An antibody Fv modelled against a bacterial PemK/MazF family toxin

The starting design was an antibody Fv set against a toxin of the PemK/MazF family, from a bacterial type II toxin-antitoxin system.

Target: MNKGEVWFVEFPLEEDESKSINRPVIVLDENILGVLSVKITKHKARKEDPYDIPIIYWEEASLRLASTARVSKVTLLTKDSFIFKIGNLHPDDLSRIEDMYRKFLKDNGAI

Starting design: VH: EVKLVESGGDLVKPGGSLKLSCAASGFTVEDYGMSWVRQTPDKRLEWVATIYQEPGYIYYPDSVKGRFTISRDNAKNTLYLQIDSLKSEDTAIYFCARNEYPRAMEYWGQGTSVTVSS VL: DIVMTQSPATLSVTPGDRVSLSCRASQTLEDLLHWYQQKSHESPRLLIKFATELVSGIPSRFSGSGSGSDFTLSINSVEPEDVGVYYCQNSARVVSTFGGGTKLEIK

Predicted complex (target, then binder):
């Protein structure tokens, strides 16, 4: 997996991490521990989550619907979770999401 | 026009083997997820295999894992299902289907009949 | 595996009736639920995708509703050609499962 790729994956459920549901993600990084991934949802960006980023060029990325990247839901996934590649994120959308990820890390004391 | 045509169904004895084919036209088979679904005599539908587009990951349910092998020949635009160690429970009509993202099956073939009987 | 439960098993109706077919999943599917019709001696036919999206060419008397784990297929005025078996399918996991079907028949 490469940064900026959009994949369909088995993603853990918040209420029960032993269960999963198929959904699209954005790949931010791959290392020996896994694949750093940002959750994509069809729901609109929420006011109460400042880390939700609308994906402007969702059609160019081959997503089914206008979609939102939930940067606060970044997850380290194993390679076994990855099912197939959907497409590539437009560079402008990737840039906004990476900037928000850096902000998320700063806001939460991780950098 | 998308079209899928299965063939290769037959009457076989338990423990035998069979290779089913699905000839595709109107699209390139390697660009889509492709599935096999069977319908048993009680009319239940059971998914039995999927091969995805690049990088080509393959999945089976536990009920057929180790006995069934899905493959495709991109040059012939054809999907295959190799069925080994056949059991009476494998008696069914076998359909191939093209997956609509993320896995609705919009296009189905007519099916090919497999009967496992002594 | 996600268990899909359809009810009723059989539904006998008069043409013109409004009917609803139920599909329940053992975990949330969100909207990753699809409906199929199978007429006698035919292949399954996709009617509704993603719980609510009517497939192009399917009559508008068909509709789907629900999300999460409870889903309904509705036919607002049944016609004689609607006789057949209706299946729901989950695509929420790699292992895809179908419900047992609801047989629709005319009295």
């Amino acid at each position: 997996m490469n940064k900026g790729e959009v994949w369909f994956v088995e993603f853990p459920l918040e209420e029960d991490e032993s269960k999963s549901i198929n959904r699209p993600v954005i790949v931010l990084d791959e290392n020996i521990l896994g694949v750093l991934s940002v959750k994509i949802t069809k729901h609109k960006a929420r006011k109460e989550d400042p880390y939700d980023i609308p994906i402007i060029y969702w059609e160019e990325a081959s997503l089914r619907l206008a979609s939102t990247a939930r940067v606060s839901k970044v997850t380290l996934l194993t390679k076994d979770s990855f099912i197939f590649k959907i497409g590539n994120l437009h560079p402008d959308d990737l840039s906004r999401i990476e900037d928000m990820y850096r902000k998320f890390l700063k806001d939460n004391g991780a950098i | 026009e998308v079209k899928l045509v299965e063939s290769g169904g037959d009457l076989v004895k338990p423990g035998g083997s069979l290779k089913l084919s699905c000839a595709a036209s109107g699209f390139t088979v390697e660009d889509y997820g492709m599935s096999w679904v069977r319908q048993t005599p009680d009319k239940r539908l059971e998914w039995v295999a999927t091969i995805y587009q690049e990088p080509g990951y393959i999945y089976y349910p536990d009920s057929v894992k180790g006995r069934f092998t899905i493959s495709r020949d991109n040059a012939k635009n054809t999907l295959y299902l190799q069925i080994d160690s056949l059991k009476s429970e494998d008696t069914a009509i076998y359909f191939c289907a093209r997956n609509e993202y993320p896995r609705a099956m919009e296009y189905w073939g007519q099916g090919t009949s497999v009967t496992v009987s002594s | 595996d996600i268990v899909m439960t359809q009810s009723p098993a059989t539904l006998s109706v008069t043409p013109g009736d409004r009917v609803s077919l139920s599909c329940r999943a053992s975990q949330t599917l969100e909207d990753l639920l699809h409906w199929y019709q199978q007429k006698s001696h035919e292949s399954p036919r996709l009617l509704i995708k993603f719980a609510t999206e009517l497939v192009s060419g399917i009559p508008s008397r068909f509709s789907g509703s629900g999300s999460g784990s409870d889903f309904t297929l509705s036919i607002n005025s049944v016609e004689p050609e609607d006789v057949g078996v209706y299946y729901c399918q989950n695509s929420a996991r790699v292992v895809s499962t179908f419900g047992g079907g609801t047989k629709l028949e005319i009295k």

Residues are numbered sequentially along each chain. All structures and binding changes described here came from computation, and none was checked by experiment.

The heavy chain covered a largely hydrophobic patch, with CDR-H2 against target W7, F82, I83 and F84, and CDR-H3 reaching target F8, R64, F84 and I86. The light chain met a more polar surface, running along target S20, I21 and N22. Its acidic E30, D31 and E53 formed salt bridges with target R23, K42 and R64, while its R93 paired with target E10. Each new design was built on the best so far, called the template, and compared with it.

Heavy-chain R103->Q strengthened predicted binding. The arginine had made no lasting contact with the target, whereas the glutamine lay against target F8 and hydrogen-bonded to target N22. A shorter, neutral side chain with an amide tip probably suited a spot where an aromatic ring adjoins a polar group. This design became the template.

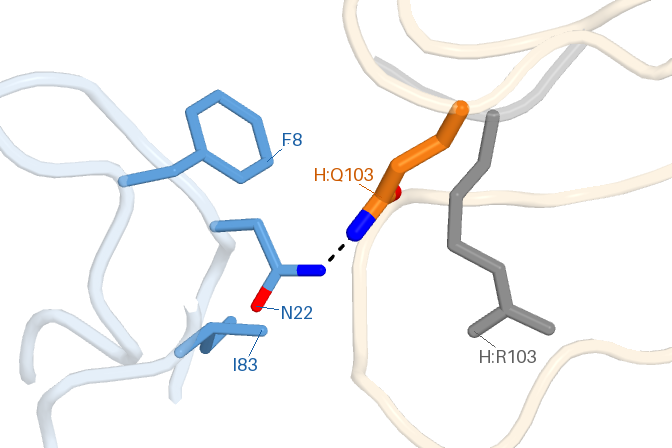
Heavy-chain R103->Q near target F8, N22 and I83, with the old side chain in gray, the new one in orange and target residues in blue. Only one of the repeated predictions is pictured each time, with dashes for its possible hydrogen bonds; the text goes by what most predictions agree on, which may be fewer bonds.

Heavy-chain N99->L left predicted binding about the same. Neither side chain engaged the target at this CDR-H3 position, so the added hydrophobicity had no evident partner there. The template kept asparagine.

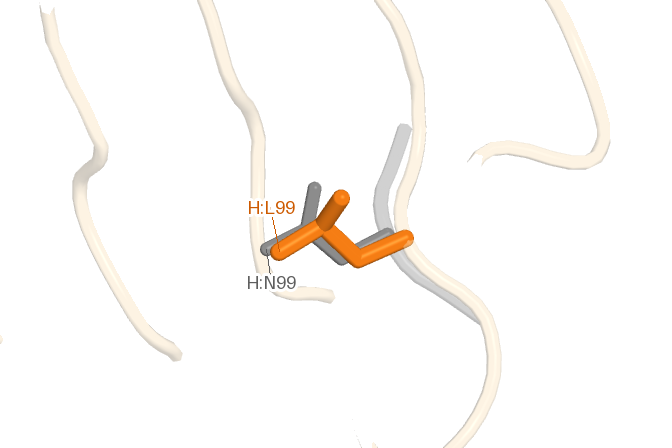
Heavy-chain N99->L, with no target residue near enough to draw.

Light-chain R93->Q also made little difference to predicted binding. In this template the CDR-L3 arginine rested on target S20 and hydrogen-bonded through its backbone to target N22. Glutamine kept that bond and added one to the backbone of target S20, suggesting that a neutral polar residue could stand in for the charge. Arginine was retained.

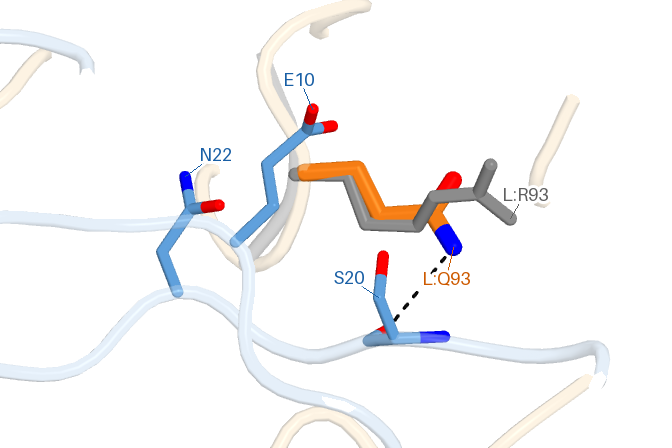
Light-chain R93->Q beside target E10, S20 and N22.

With heavy-chain Q103->Y + light-chain T52->D, predicted binding was weaker. The tyrosine lay against target F8 and N22 but lacked the glutamine's hydrogen bond, and the backbone link between heavy-chain E54 and target K85 also disappeared. Light-chain position 52 stayed out of contact. The lost hydrogen bonds offered a plausible explanation, though the two substitutions were not tested separately. Neither was kept.

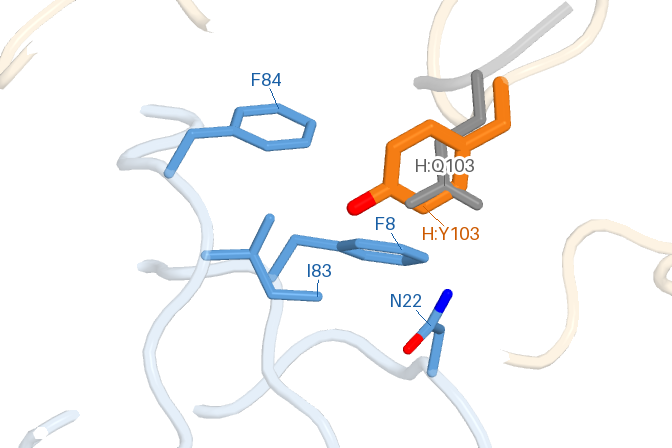
Heavy-chain Q103->Y among target F8, N22, I83 and F84.

Heavy-chain P102->G + light-chain L32->Q gave stronger predicted binding. Glycine gave up the proline's packing on target F8 and only grazed F8 and F84. In CDR-L1, leucine had simply leaned on target N22; glutamine did so too and also hydrogen-bonded to its backbone. A better polar match, a more flexible CDR-H3, or both may have helped. The pair entered the template together.

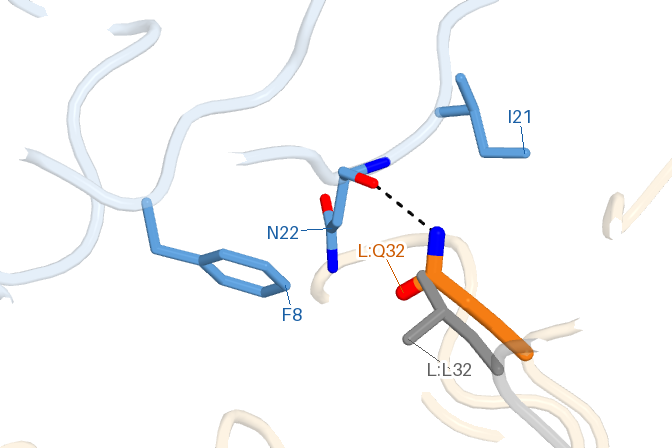
Light-chain L32->Q next to target F8, I21 and N22.

Predicted binding was much weaker after heavy-chain Y52->M + light-chain E53->P. The tyrosine had spanned target I83 and F84, but methionine reached only F84. The rest of CDR-H2 rearranged: heavy-chain Y57 and Y59 found new contacts, while Q53, E54 and P55 lost their hold on target F84, K85 and W7. In the light chain, proline removed the salt bridge to target R64. Either change could have been costly, and both were discarded.

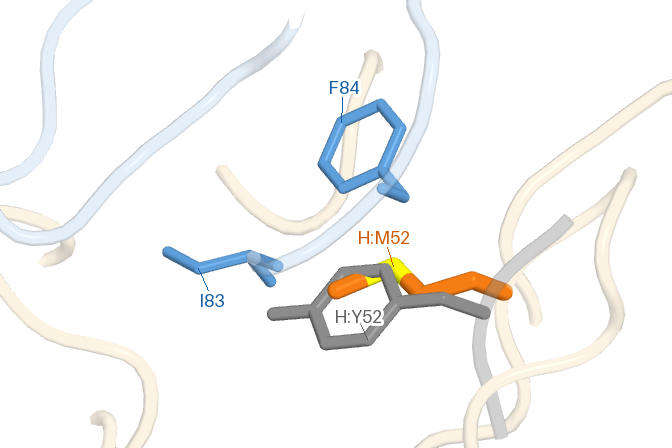
Heavy-chain Y52->M against target I83 and F84.

Light-chain S91->V weakened predicted binding and was dropped. Both residues hydrogen-bonded to target N22 through their backbone, so the contacts did not explain the result. A larger side chain may have fitted poorly within CDR-L3.

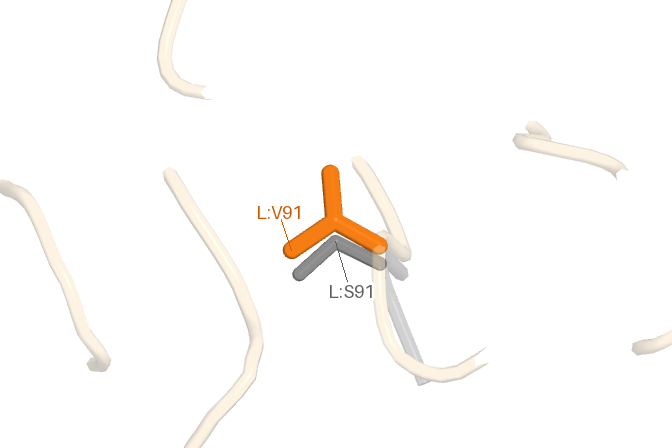
Light-chain S91->V, shown without target residues because none lies close enough.

Heavy-chain Y52->R + light-chain R93->F made predicted binding far weaker, and the complex could not be modelled reliably. In the template, the tyrosine covered target I83 and F84, and the arginine formed a salt bridge with target E10 and hydrogen-bonded to S20. Placing a charge on the hydrophobic patch and a nonpolar ring among polar groups probably mismatched both sites. The template stood.

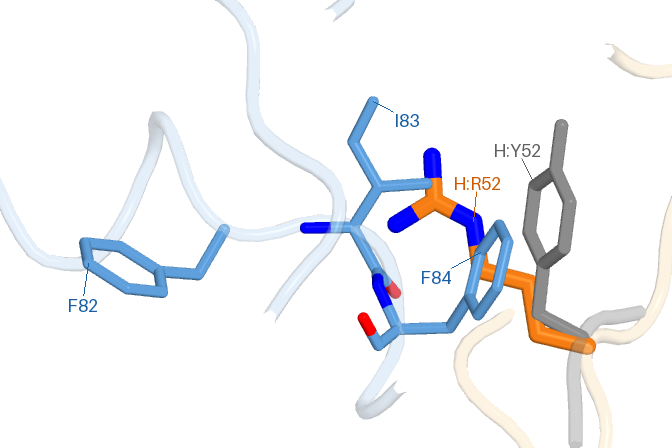
Heavy-chain Y52->R laid onto the earlier design's pose, with target F82, I83 and F84.

For heavy-chain P55->V, predicted binding was weaker. Proline had sat against target W7, which valine scarcely reached, and the neighbouring heavy-chain E54 lost its backbone hydrogen bond with target K85. The proline ring probably both supplied a surface for the tryptophan and held the CDR-H2 turn in shape. It stayed in the template.

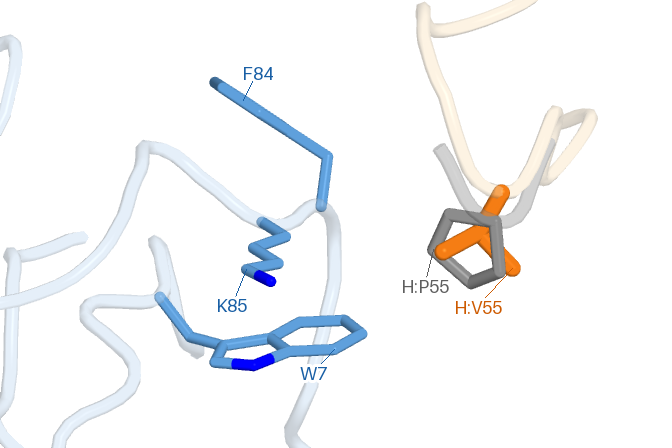
Heavy-chain P55->V near target W7, F84 and K85.

Heavy-chain E106->D produced stronger predicted binding. Neither acid made a persistent contact with the target, so the gain had no direct explanation at the interface. The shorter side chain may have influenced how CDR-H3 sat. Aspartate was carried forward.

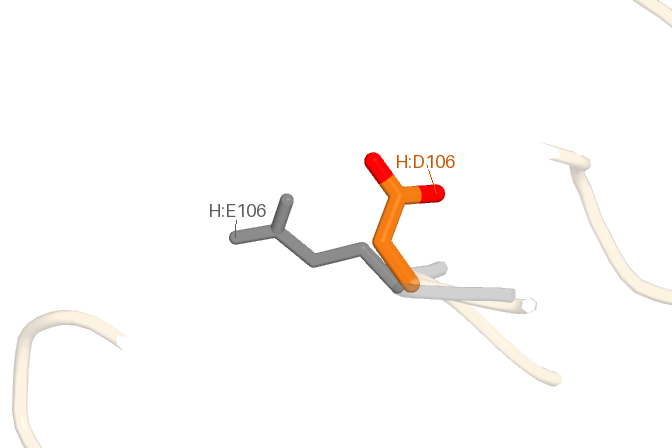
Heavy-chain E106->D, with no target residue within drawing range.

Light-chain Q27->S + S91->Q led to weaker predicted binding. Glutamine at position 27 had hydrogen-bonded to the backbone of target S20, whereas the shorter serine only brushed target K19. Position 91 kept its backbone bond to target N22. Nearby, light-chain R93 lost its salt bridge with target E10 and shifted its hydrogen bond to the backbone of S20. Lost reach at 27 or added bulk at 91 could have been responsible, and the pair was set aside.

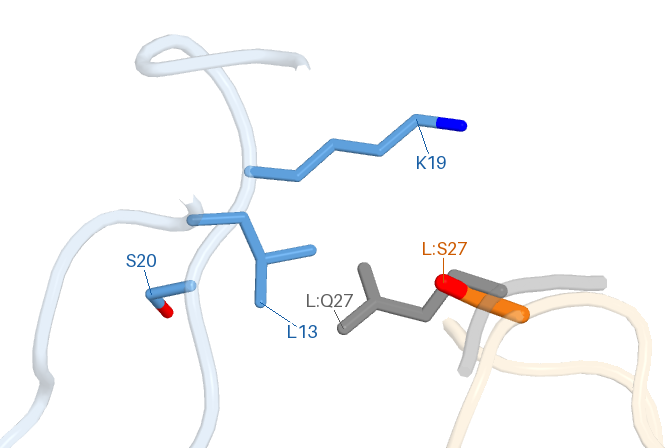
Light-chain Q27->S beside target L13, K19 and S20.

Light-chain E53->R sharply weakened predicted binding. The CDR-L2 glutamate had formed a salt bridge with target R64, and the substitution put a positive charge close to that arginine instead. Turning attraction into repulsion was the likely cause, and lost charge pairing may also have contributed to the earlier result with proline. Glutamate remained.

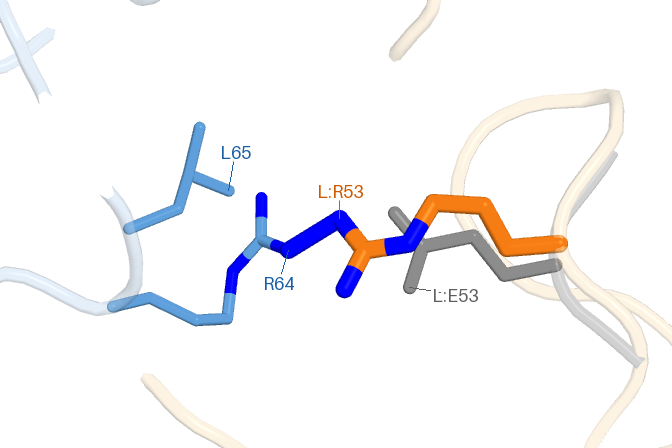
Light-chain E53->R facing target R64 and L65.

Predicted binding was essentially unchanged by heavy-chain Y101->L. Leucine lay against target R64 as tyrosine had, and light-chain D31 gained a salt bridge to the same arginine. This contact apparently did not require an aromatic ring. The template kept tyrosine.

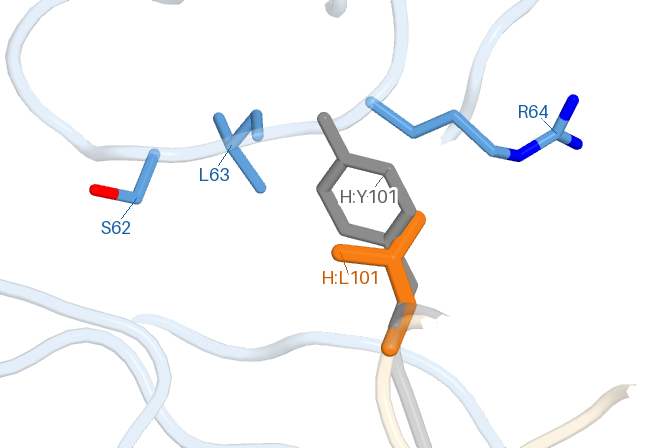
Heavy-chain Y101->L alongside target S62, L63 and R64.

Heavy-chain Y59->D + G102->P resulted in much weaker predicted binding. Tyrosine had covered target I83 and hydrogen-bonded to the backbone of F82; aspartate did neither. The restored proline met target F8 again and heavy-chain Y101 gained contact with target F84 and I86, but heavy-chain Q103 left F8 and light-chain R93 lost its salt bridge. Since earlier templates had accommodated the proline, the missing tyrosine seemed the likelier main cause, though this was not isolated. Neither substitution was adopted.

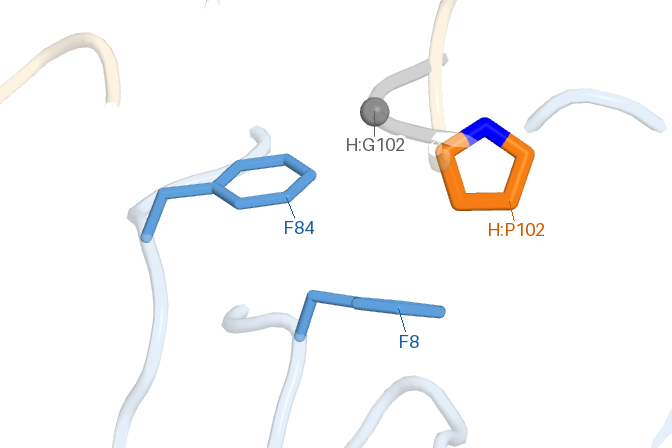
Heavy-chain G102->P near target F8 and F84.

With light-chain F50->V + R93->K, predicted binding was far weaker. Valine still touched target R64, though it had no ring to offer the arginine. Lysine preserved the positive charge yet made only glancing contact with target E10, S20 and N22, losing the salt bridge and hydrogen bonds. A new contact between heavy-chain Y101 and target I86 did not compensate. As glutamine had been tolerated at 93, hydrogen-bonding geometry may have mattered more than charge, but the valine could also have been costly. Both were left out.

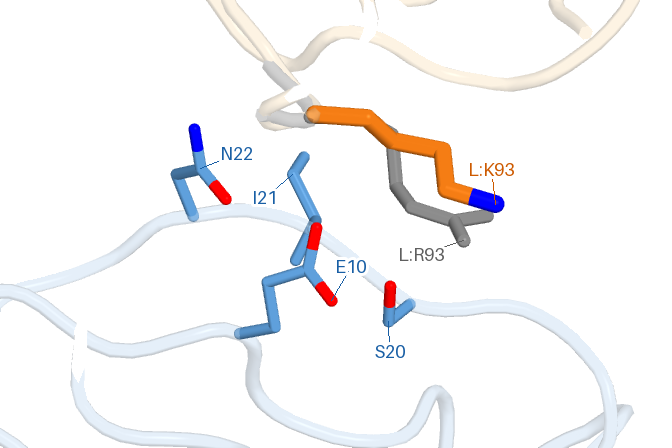
Light-chain R93->K among target E10, S20, I21 and N22.

Light-chain V94->N had no appreciable effect on predicted binding. Valine had touched target E10 and I83 and bonded to E10 through its backbone; asparagine stayed on I83 and made its own hydrogen bond to E10. Heavy-chain Y59 and light-chain S91 lost hydrogen bonds, and light-chain R93 its salt bridge, so any benefit may have been offset. Valine was retained.

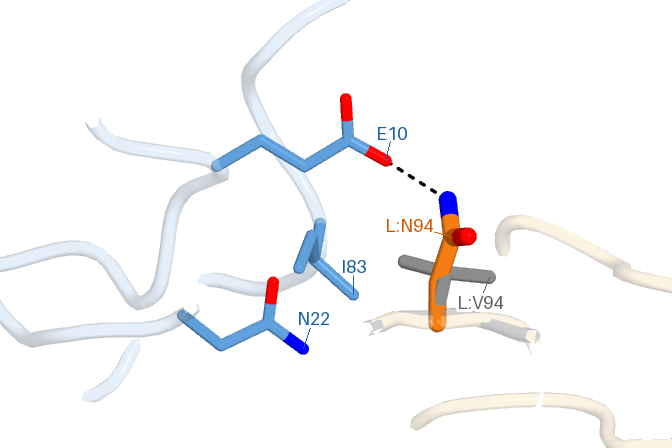
Light-chain V94->N near target E10, N22 and I83.

Heavy-chain Y52->D + G102->A greatly weakened predicted binding and left no trustworthy model of the complex. A short, charged aspartate would be a poor replacement for the ring covering target I83 and F84, while alanine added a methyl group where glycine had only skimmed F84. Every design that replaced this tyrosine had fared much worse, although each carried a second substitution. The template was unchanged.

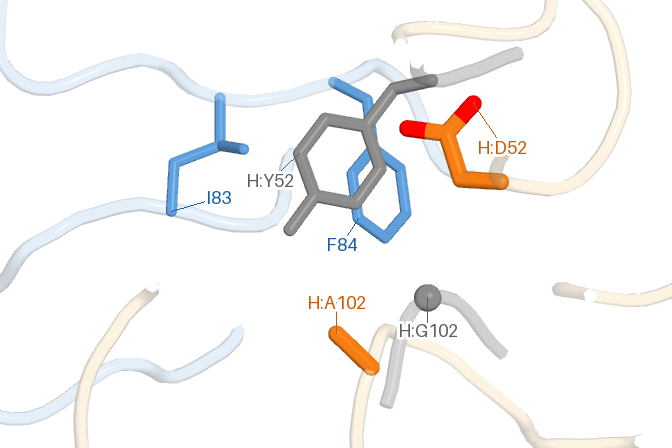
Heavy-chain Y52->D + G102->A with target I83 and F84.

Light-chain F50->Y left predicted binding much as it was. Both rings lay against target R64, and heavy-chain Y101 picked up a contact with target I86. The added hydroxyl appeared to be tolerated without advantage, and phenylalanine stayed.

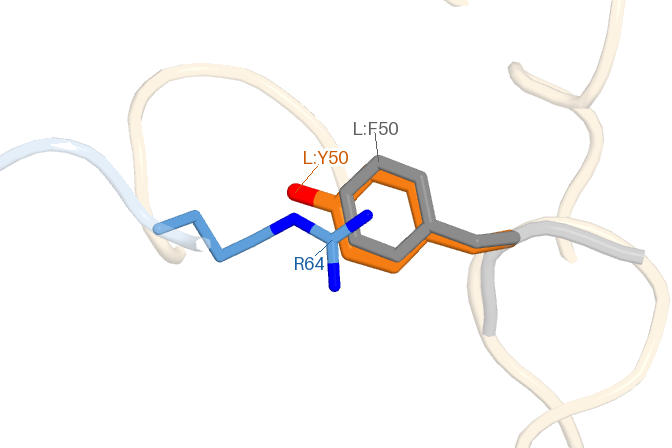
Light-chain F50->Y against target R64.

The best design overall therefore carried heavy-chain P102->G + R103->Q + E106->D + light-chain L32->Q. Its predicted binding was much stronger than that of the starting design, and its interface was modelled with confidence.

Final design: VH: EVKLVESGGDLVKPGGSLKLSCAASGFTVEDYGMSWVRQTPDKRLEWVATIYQEPGYIYYPDSVKGRFTISRDNAKNTLYLQIDSLKSEDTAIYFCARNEYGQAMDYWGQGTSVTVSS VL: DIVMTQSPATLSVTPGDRVSLSCRASQTLEDQLHWYQQKSHESPRLLIKFATELVSGIPSRFSGSGSGSDFTLSINSVEPEDVGVYYCQNSARVVSTFGGGTKLEIK

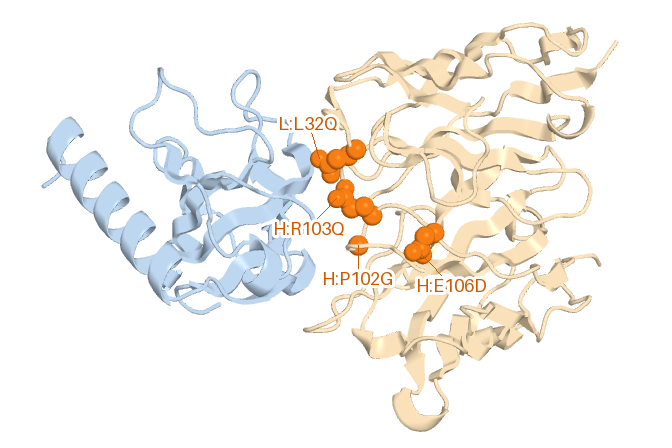
The whole final complex, with the target in pale blue, the binder in pale orange and side chains that differ from the start as orange spheres.

On the hydrophobic patch of target W7, F82, I83 and F84, the predictions favored tyrosines at heavy-chain 52 and 59 and proline at 55, with Y57 also covering the patch. Designs that put a charge at 52 or 59 fared badly, although always alongside another change. Around target R64, they favored an acid at light-chain 53, where a positive charge should be avoided, flanked by phenylalanine or tyrosine at light-chain 50 and tyrosine or leucine at heavy-chain 101.

Along target S20 to N22, the predictions favored side chains able to hydrogen-bond: glutamine at heavy-chain 103 and light-chain 27 and 32, and arginine or glutamine at light-chain 93, where lysine could not be assumed to serve. They also preferred a small serine at light-chain 91, aspartate at heavy-chain 106, and glycine at heavy-chain 102 in company with light-chain Q32. In these models the target was best matched by rings on its hydrophobic patch, acids opposite its basic residues, and amides along its exposed polar backbone.